# Replacements in a minibinder against a sigma-70 region 4 protein

The target was an RNA polymerase sigma-70 region 4 domain-containing protein.

Target sequence: MTYQEKMKWLGRYQAALSYQHMLEDEIEVLRSDAERVTTCMSGMPGRGGPNVDRLPRAVERIEKAQKKLAQQLDSCLETRMEVMHSIMALGDTAEQEVLRRRYVMGQSYTDIANAMGVVQRRVYQLHKAGVEKVELRS

Starting binder: SARARMIRRIFRTARRIPPDQREFEIMPAGDEFELSVFAAGSGGPLLSSRLDRAEAIEAQREAVRLERQ

In silico complex, binder last:
């Protein structure tokens, strides 16, 4: 695999986590919308027509999003473990720490430099060396 | 339960470690998983607990919440 392909593979946990957070936000919006539908129906009891179908549709959208989230939570758990497993196989502890902070904790290069007490150029050197050496494991 | 207590203790202990000095690890352990928390320089996990899959998903969500601090 090329250097860029390794970086993309290592980045799949943070990408999966971003999608998980988007699904969580979607569910929050759908629940808020369902609560508004319930309030509207309670204020107008006994009305027929299109509004009577809004609550079942709101519930269905929530359930569908919850199923997607459950699948994504499994995916995030598995990708975190796979990415960490490949990182932990590195022999150099400084390279290992940079990759863990970048690809598991989602830290910026600036944050990593501050946390490790090194200049940013050193973080880039460790990152490059670590990515070149990493053997991707699934 | 004793397992639920240990999981809560792991995260309570983790909150007392500076964020840049702690690490959470979730690893397969037979049919289940194992959660561990480490501090910089500890040489091994400070605390560990076995997790079923539902517990592992929730532990990962809590670990992410703390890692985003």
């Amino acid at each position: 695999m090329t250097y860029q392909e390794k970086m993309k593979w290592l980045g799949r946990y943070q990408a999966a986590l971003s999608y998980q957070h988007m699904l969580e936000d979607e569910i929050e919006v759908l629940r808020s919308d369902a609560e508004r539908v319930t309030t509207c129906m309670s204020g107008m009891p006994g009305r027929g027509g299109p509004n009577v179908d809004r609550l079942p549709r709101a519930v269905e959208r929530i359930e569908k999003a919850q199923k997607k989230l459950a699948q994504q939570l499994d995916s995030c758990l598995e990708t975190r473990m796979e990415v960490m497993h490949s990182i932990m196989a590195l022999g150099d502890t400084a390279e290992q720490e940079v990759l863990r902070r970048r690809y598991v904790m989602g830290q910026s290069y600036t944050d990593i430099a501050n946390a490790m007490g090194v200049v940013q150029r050193r973080v880039y050197q460790l990152h490059k060396a670590g990515v070149e050496k990493v053997e991707l494991r699934s | 339960s004793a397992r639920a207590r240990m999981i809560r203790r792991i995260f309570r202990t983790a909150r007392r470690i500076p964020p840049d000095q702690r690490e959470f690890e979730i690893m397969p352990a037979g049919d289940e998983f194992e959660l561990s928390v480490f501090a910089a320089g500890s040489g091994g996990p400070l605390l560990s607990s076995r997790l079923d899959r539902a517990e592992a998903i929730e532990a990962q969500r809590e670990a992410v919440r703390l890692e985003r601090q």

All structures and outcomes were computed predictions, and none was confirmed by experiment.

## Leucine in place of Phe24

Binder Phe24, on the first strand, grazed target Arg80 and Met84. Swapping in leucine was predicted to leave the binder much weaker than the starting design. The candidate could not be placed reliably on the target, which such light contacts did not explain.

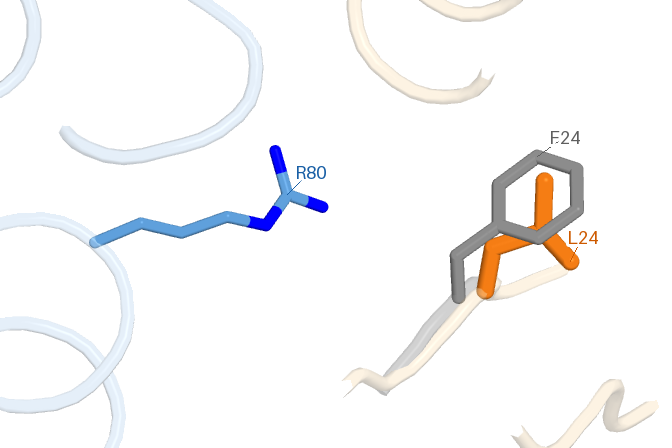
Leucine in place of Phe24, overlaid on the earlier pose near target Arg80, with the old side chain gray, the new one orange and the target blue. Throughout, dashed lines are the polar contacts of just the one model drawn; only those that persist from model to model count as bonds in the text.

## Aspartate in place of Glu67

Binder Glu67, on the second helix, formed a salt bridge with target Arg80 and rested against Met105. Aspartate likely made a far poorer binder than the starting design. No dependable pose emerged. The charge was unchanged, so the shorter side chain may have lacked reach.

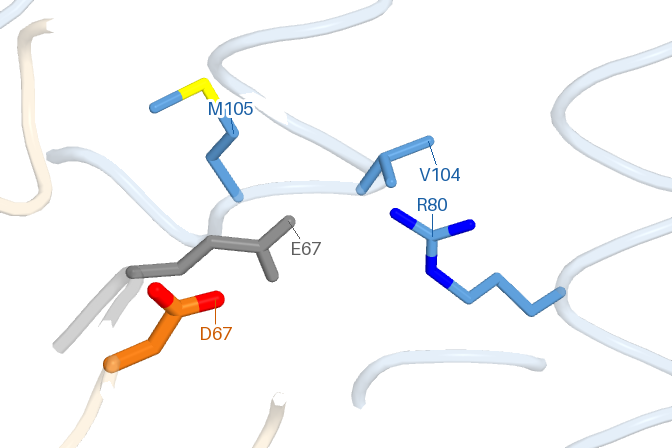
Aspartate in place of Glu67, with target Arg80, Val104 and Met105.

## Leucine in place of Arg61

Binder Arg61, on the second helix, paired with target Glu24 and lay against Leu73. For leucine, the predicted outcome was a large loss of affinity. The binding mode became uncertain, perhaps because leucine offered hydrophobic surface but no charge for Glu24.

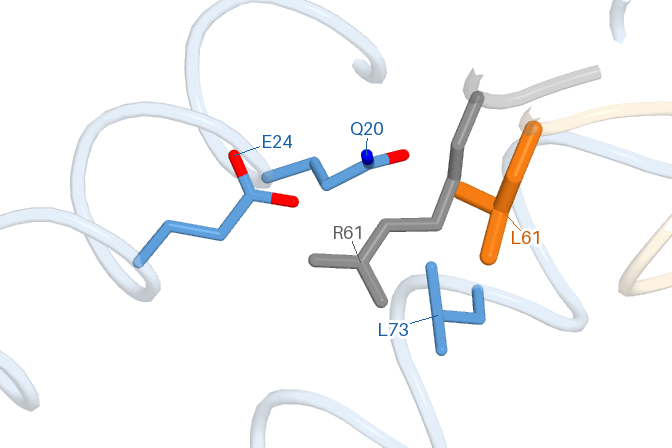
Leucine in place of Arg61, with target Gln20, Glu24 and Leu73.

## Tyrosine in place of Arg61

This candidate replaced the same arginine, the partner of target Glu24 and Leu73. Tyrosine was expected to weaken binding greatly. It gave no reliable pose, suggesting that a ring and hydroxyl could not substitute for a long, positive side chain.

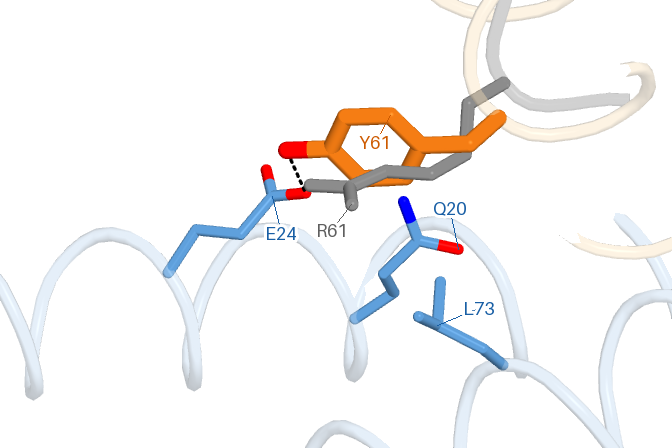
Tyrosine in place of Arg61, with target Gln20, Glu24 and Leu73.

## Glutamate in place of Ala4, valine in place of Ala63

Neither Ala4, on the binder's first helix, nor Ala63, on its second, touched the target consistently. Together the replacements likely made a better binder, which became the best design so far. Val63 brushed target Arg80, while Glu4 made no lasting contact. Valine may have filled a little space at the interface, but neither replacement was tested alone.

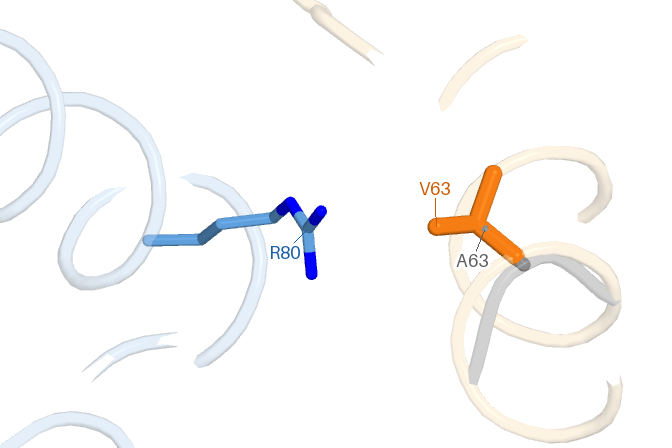
Valine in place of Ala63, with target Arg80.

## Tyrosine in place of Arg53, valine in place of Gln60

On the binder's second helix, Arg53 paired with target Asp74. Binder Gln60 lay against target Cys76 and Leu77 and hydrogen-bonded to Tyr13 and the Leu77 backbone. The predicted outcome was a large loss of affinity against the best design so far. No trustworthy pose remained. Lost charge or a β-branched valine in the helix could have been responsible.

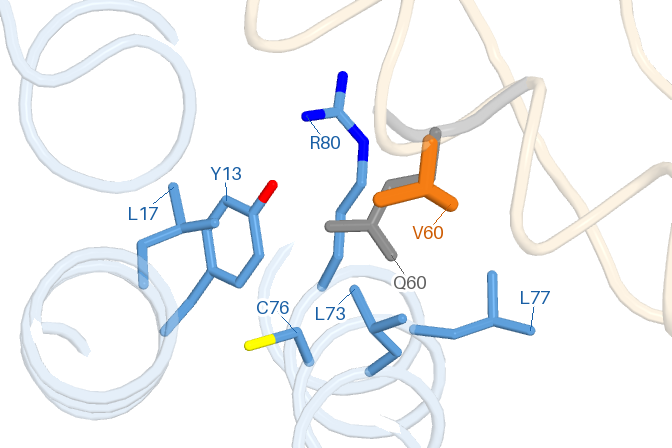
Valine in place of Gln60, overlaid on the earlier pose with target Tyr13, Leu17, Leu73, Cys76, Leu77 and Arg80.

## Arginine in place of Pro19

Binder Pro19 sat in a loop without persistent target contact. Swapping in arginine was predicted to strengthen binding, and it was carried forward with Glu4 and Val63. Arg19 found no steady partner either, but neighboring Asp20 gained contact with target Ala115. Removing proline's constraint may have let the loop settle closer.

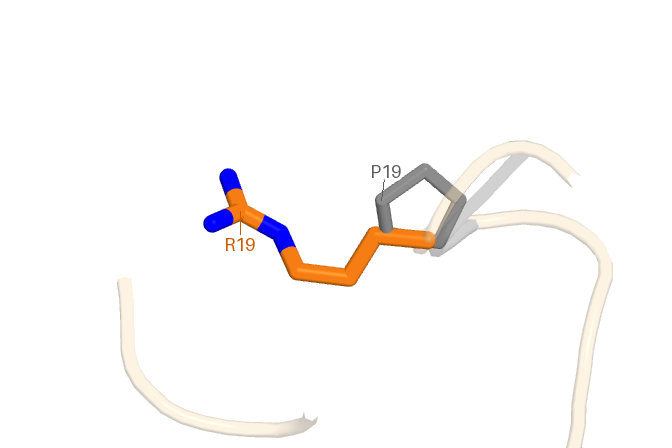
Arginine in place of Pro19, with no target residue near enough to draw.

## Histidine in place of Phe33, valine in place of Arg61

Binder Phe33, on the second strand, packed against target Leu77 and Met81, while binder Arg61 engaged target Glu24 and Leu73. The pair likely made a far poorer binder than the best design so far. Its placement was unresolved. A more polar ring on a hydrophobic patch and the missing salt bridge were both plausible causes.

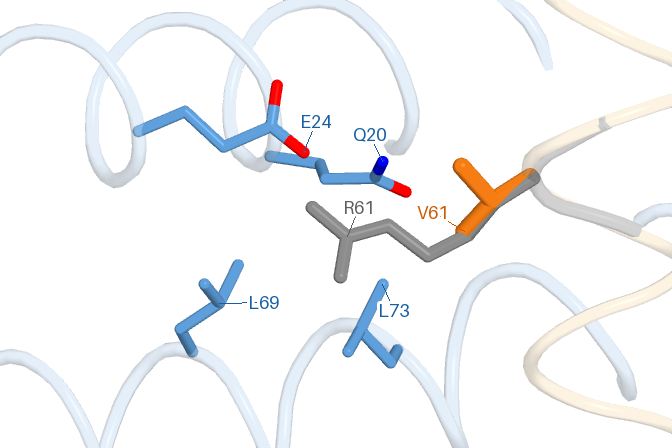
Valine in place of Arg61, overlaid on the earlier pose with target Gln20, Glu24, Leu69 and Leu73.

## Leucine in place of Phe24, in the Arg19 design

Binder Phe24 still only skimmed target Arg80 and Met84. For leucine, the computed outcome was again a large loss of affinity. Leu24 grazed Arg80 alone, and binder Asp20 lost its backbone hydrogen bond to target Arg101 and its contact with Ala115. Binder Glu23 also approached the like-charged target Glu97, and contacts along the binder's second helix shifted. Phenylalanine may therefore have helped position other binder residues.

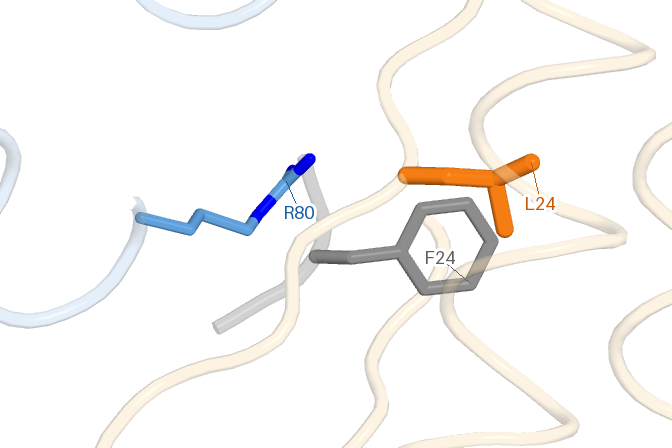
Leucine in place of Phe24, with target Arg80.

## Proline in place of Glu23

Binder Glu23, on the first strand, lay along target Arg100 and formed a salt bridge with it. Proline was predicted to leave the binder much weaker. Pro23 scarcely reached Arg100. The lost packing may have mattered, as may proline's rigid backbone, which suits strands poorly.

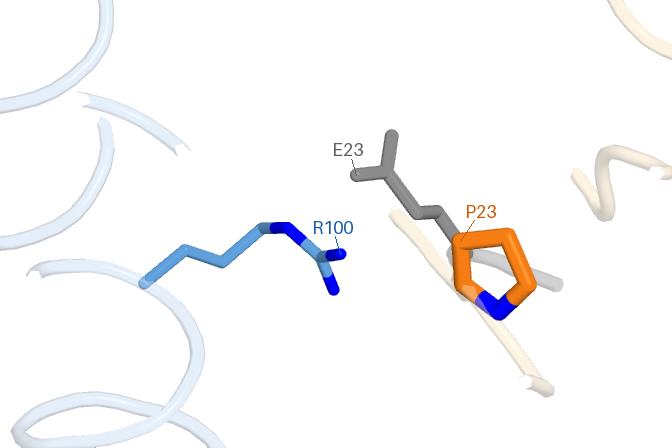
Proline in place of Glu23, with target Arg100.

## Tryptophan in place of Met27

Binder Met27, on the first strand, lightly touched target Met81. Tryptophan likely made a far poorer binder. Its ring packed against target Met84, His85 and Met88, while binder Gln60 traded its hydrogen bond to target Tyr13 for contact with Arg80. Despite the added packing, the bulky ring may have nudged the binder out of its preferred position.

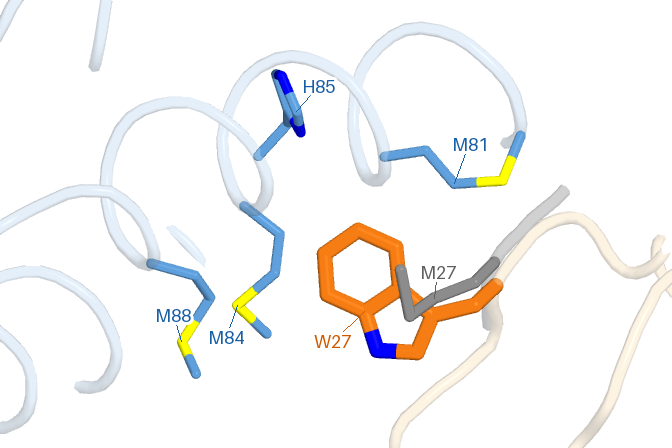
Tryptophan in place of Met27, with target Met81, Met84, His85 and Met88.

## Threonine in place of Gln69

Gln69, the binder's last residue, had no stable target contact. The predicted outcome for threonine was essentially unchanged affinity, and it was not kept. Thr69 was equally unengaged, consistent with a terminus that contributed little.

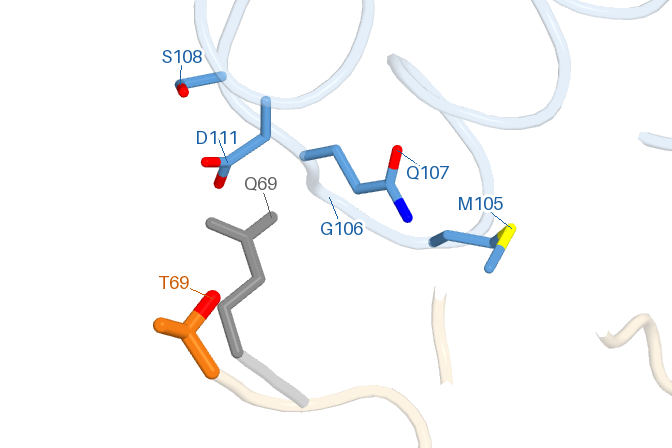
Threonine in place of Gln69, with target Met105, Gly106, Gln107, Ser108 and Asp111.

## Leucine in place of Met27

This candidate returned to binder Met27 and its glancing contact with target Met81. Swapping in leucine was expected to weaken binding. Leu27 touched Met81 just as lightly, so the contacts did not explain the loss. A flexible, unbranched chain may have fitted better than either leucine or tryptophan.

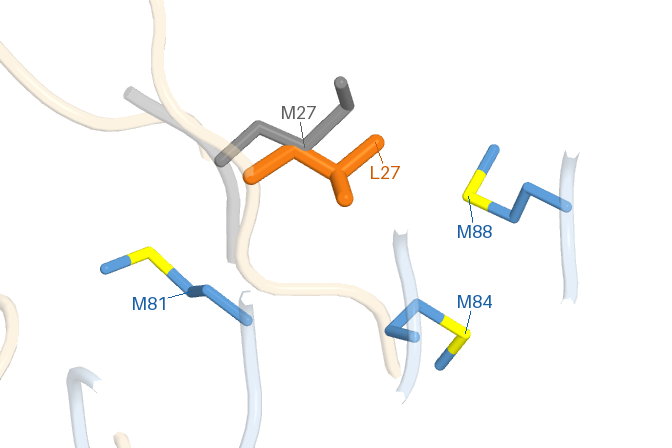
Leucine in place of Met27, with target Met81, Met84 and Met88.

## Lysine in place of Arg53, arginine in place of Ile57

Binder Arg53 formed salt bridges with target Asp74 and Glu78, and Ile57, a helical turn away, rested on target Leu73. The replacements likely made a much poorer binder. No dependable complex emerged. Lysine may have bridged the acids less well, or arginine may have suited the hydrophobic Leu73 poorly; the effects were not separated.

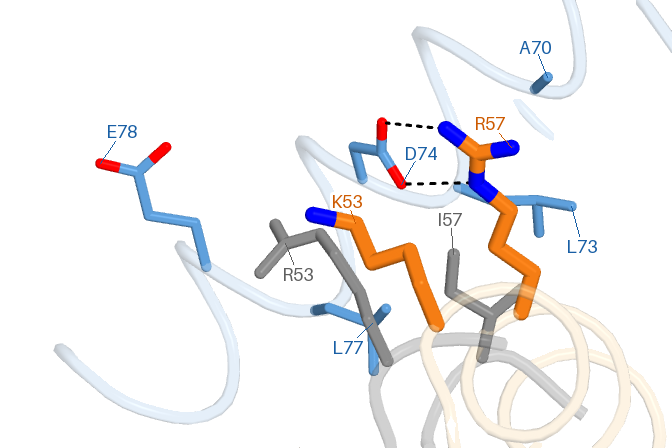
Lysine in place of Arg53 and arginine in place of Ile57, with target Ala70, Leu73, Asp74, Leu77 and Glu78.

## Lysine in place of Glu67

Binder Glu67 still paired with target Arg80 and touched Met105. For lysine, the modelled outcome was a large loss of affinity. The binder had no well-defined position, possibly because Arg80 repelled the new positive charge.

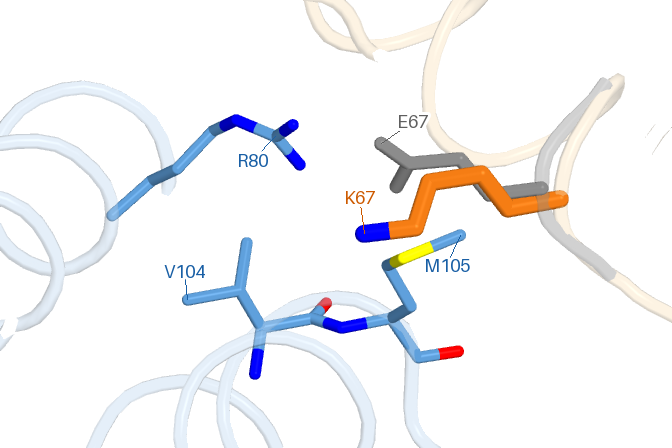
Lysine in place of Glu67, overlaid on the earlier pose with target Arg80, Val104 and Met105.

## Asparagine in place of Arg53

Here binder Arg53, the partner of target Asp74 and Glu78, was replaced alone. Asparagine was predicted to leave the binder far weaker. The pose was uncertain, and a short, neutral amide probably could not hold this acidic patch.

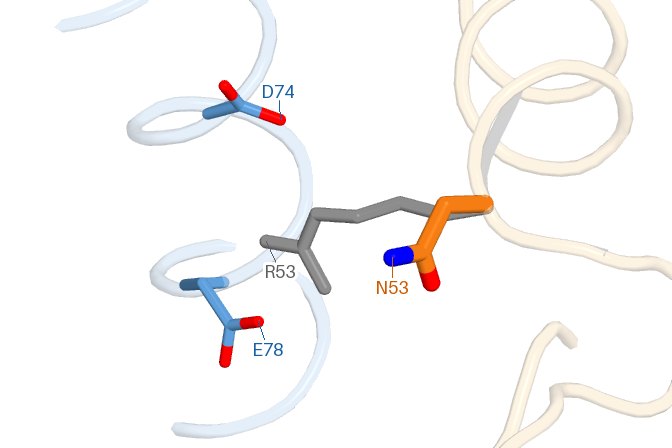
Asparagine in place of Arg53, overlaid on the earlier pose with target Asp74 and Glu78.

## Lysine in place of Glu23, tyrosine in place of Glu67

Binder Glu23 and Glu67 formed salt bridges with target Arg100 and Arg80, respectively, and packed against Arg100 and Met105. The candidate was likely on par with the best design so far and was not adopted. Both bridges disappeared, yet Lys23 still lay along Arg100 and Tyr67 against Met105. Packing may have mattered more than the bridges, although one replacement could have offset the other.

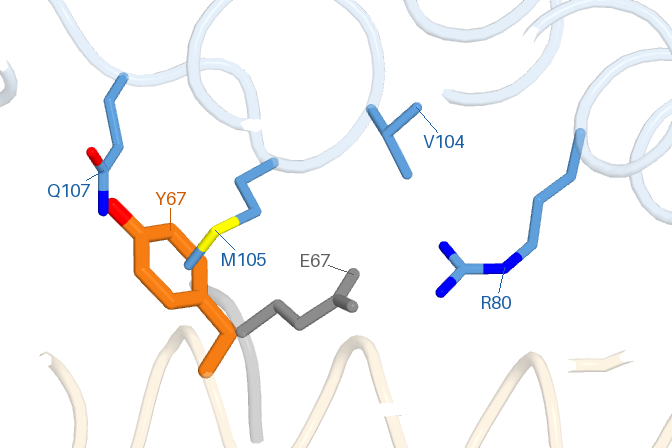
Tyrosine in place of Glu67, with target Arg80, Val104, Met105 and Gln107.

## Asparagine in place of Gln60

Binder Gln60 hydrogen-bonded to target Tyr13 and touched Leu77. For asparagine, the predicted outcome was a gain of affinity, making this the best design so far. Asn60 kept the Leu77 contact without the hydrogen bond. Binder Ile26 now met target Leu77, and binder Ile57 met target Asp74, suggesting that the shorter amide let the surfaces draw together.

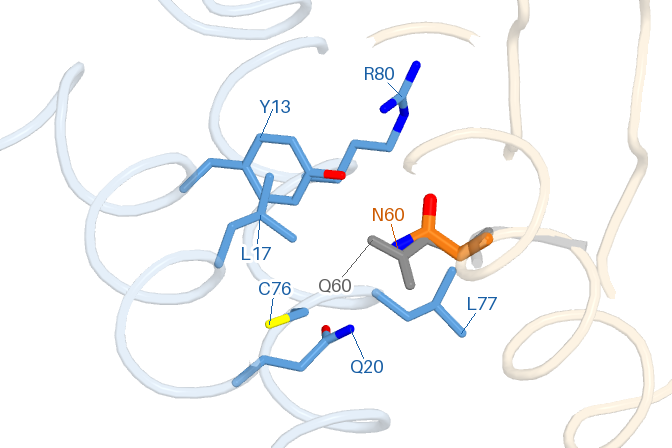
Asparagine in place of Gln60, with target Tyr13, Leu17, Gln20, Cys76, Leu77 and Arg80.

## Threonine in place of Ala40

Binder Ala40 lay in a loop with no regular target contact. Threonine was expected to leave binding about equally good and was not retained. Thr40 also found no partner, probably being too far from the interface.

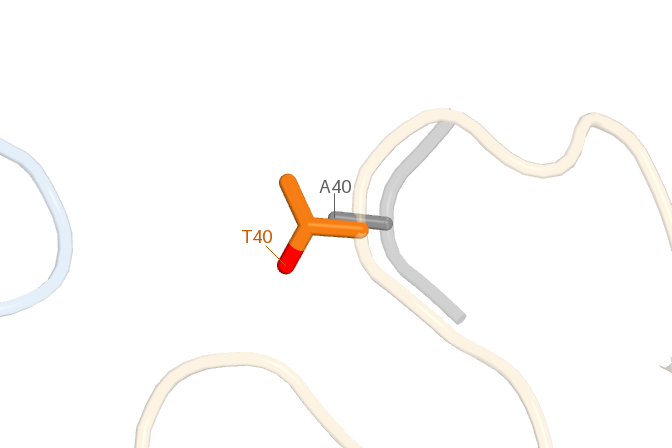
Threonine in place of Ala40, with no target residue near enough to draw.

## The resulting design

The best design overall carried glutamate in place of Ala4, arginine in place of Pro19, asparagine in place of Gln60 and valine in place of Ala63. It was predicted to bind far better than the starting design, with a confidently modelled interface.

Final binder: SARERMIRRIFRTARRIPRDQREFEIMPAGDEFELSVFAAGSGGPLLSSRLDRAEAIEANREVVRLERQ

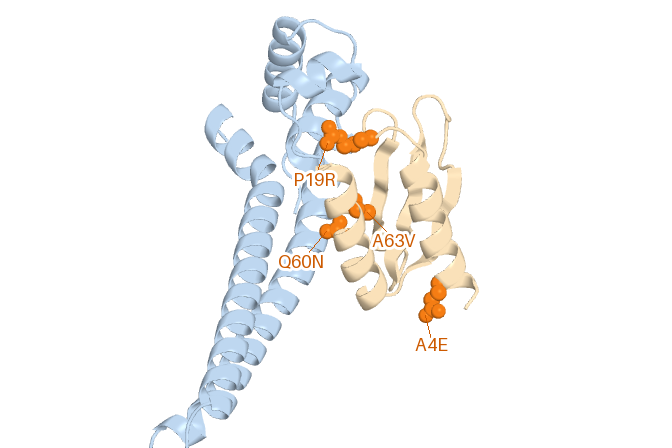
The whole final complex, with the target pale blue, the binder pale orange and side chains that differ from the start as orange spheres.

## What the predictions favored

The predictions favored hydrophobic binder side chains over target Leu73, Leu77 and Met81, supplied by Ile26, Pro28, Phe33, Ala56 and Ile57. Beside these, they favored arginines at binder positions 53 and 61, facing target Asp74 and Glu24, and a short amide at 60. Binder Val64 and Arg68 met target Leu17 and His21 but were never varied.

Binder positions 23 and 67 appeared to need side chains long enough to pack against target Arg100 and Met105. Glutamate served at both, although its salt bridges were dispensable in one combination. Arginine was preferred to proline at binder position 19, next to where Asp20 met target Arg101 and Ala115.

The predictions argued against replacing binder Arg53 or Arg61, and against proline at 23 or aspartate or lysine at 67. They also favored keeping binder Phe24 and Met27, where every replacement tried lowered predicted affinity even though the original residues hardly touched the target.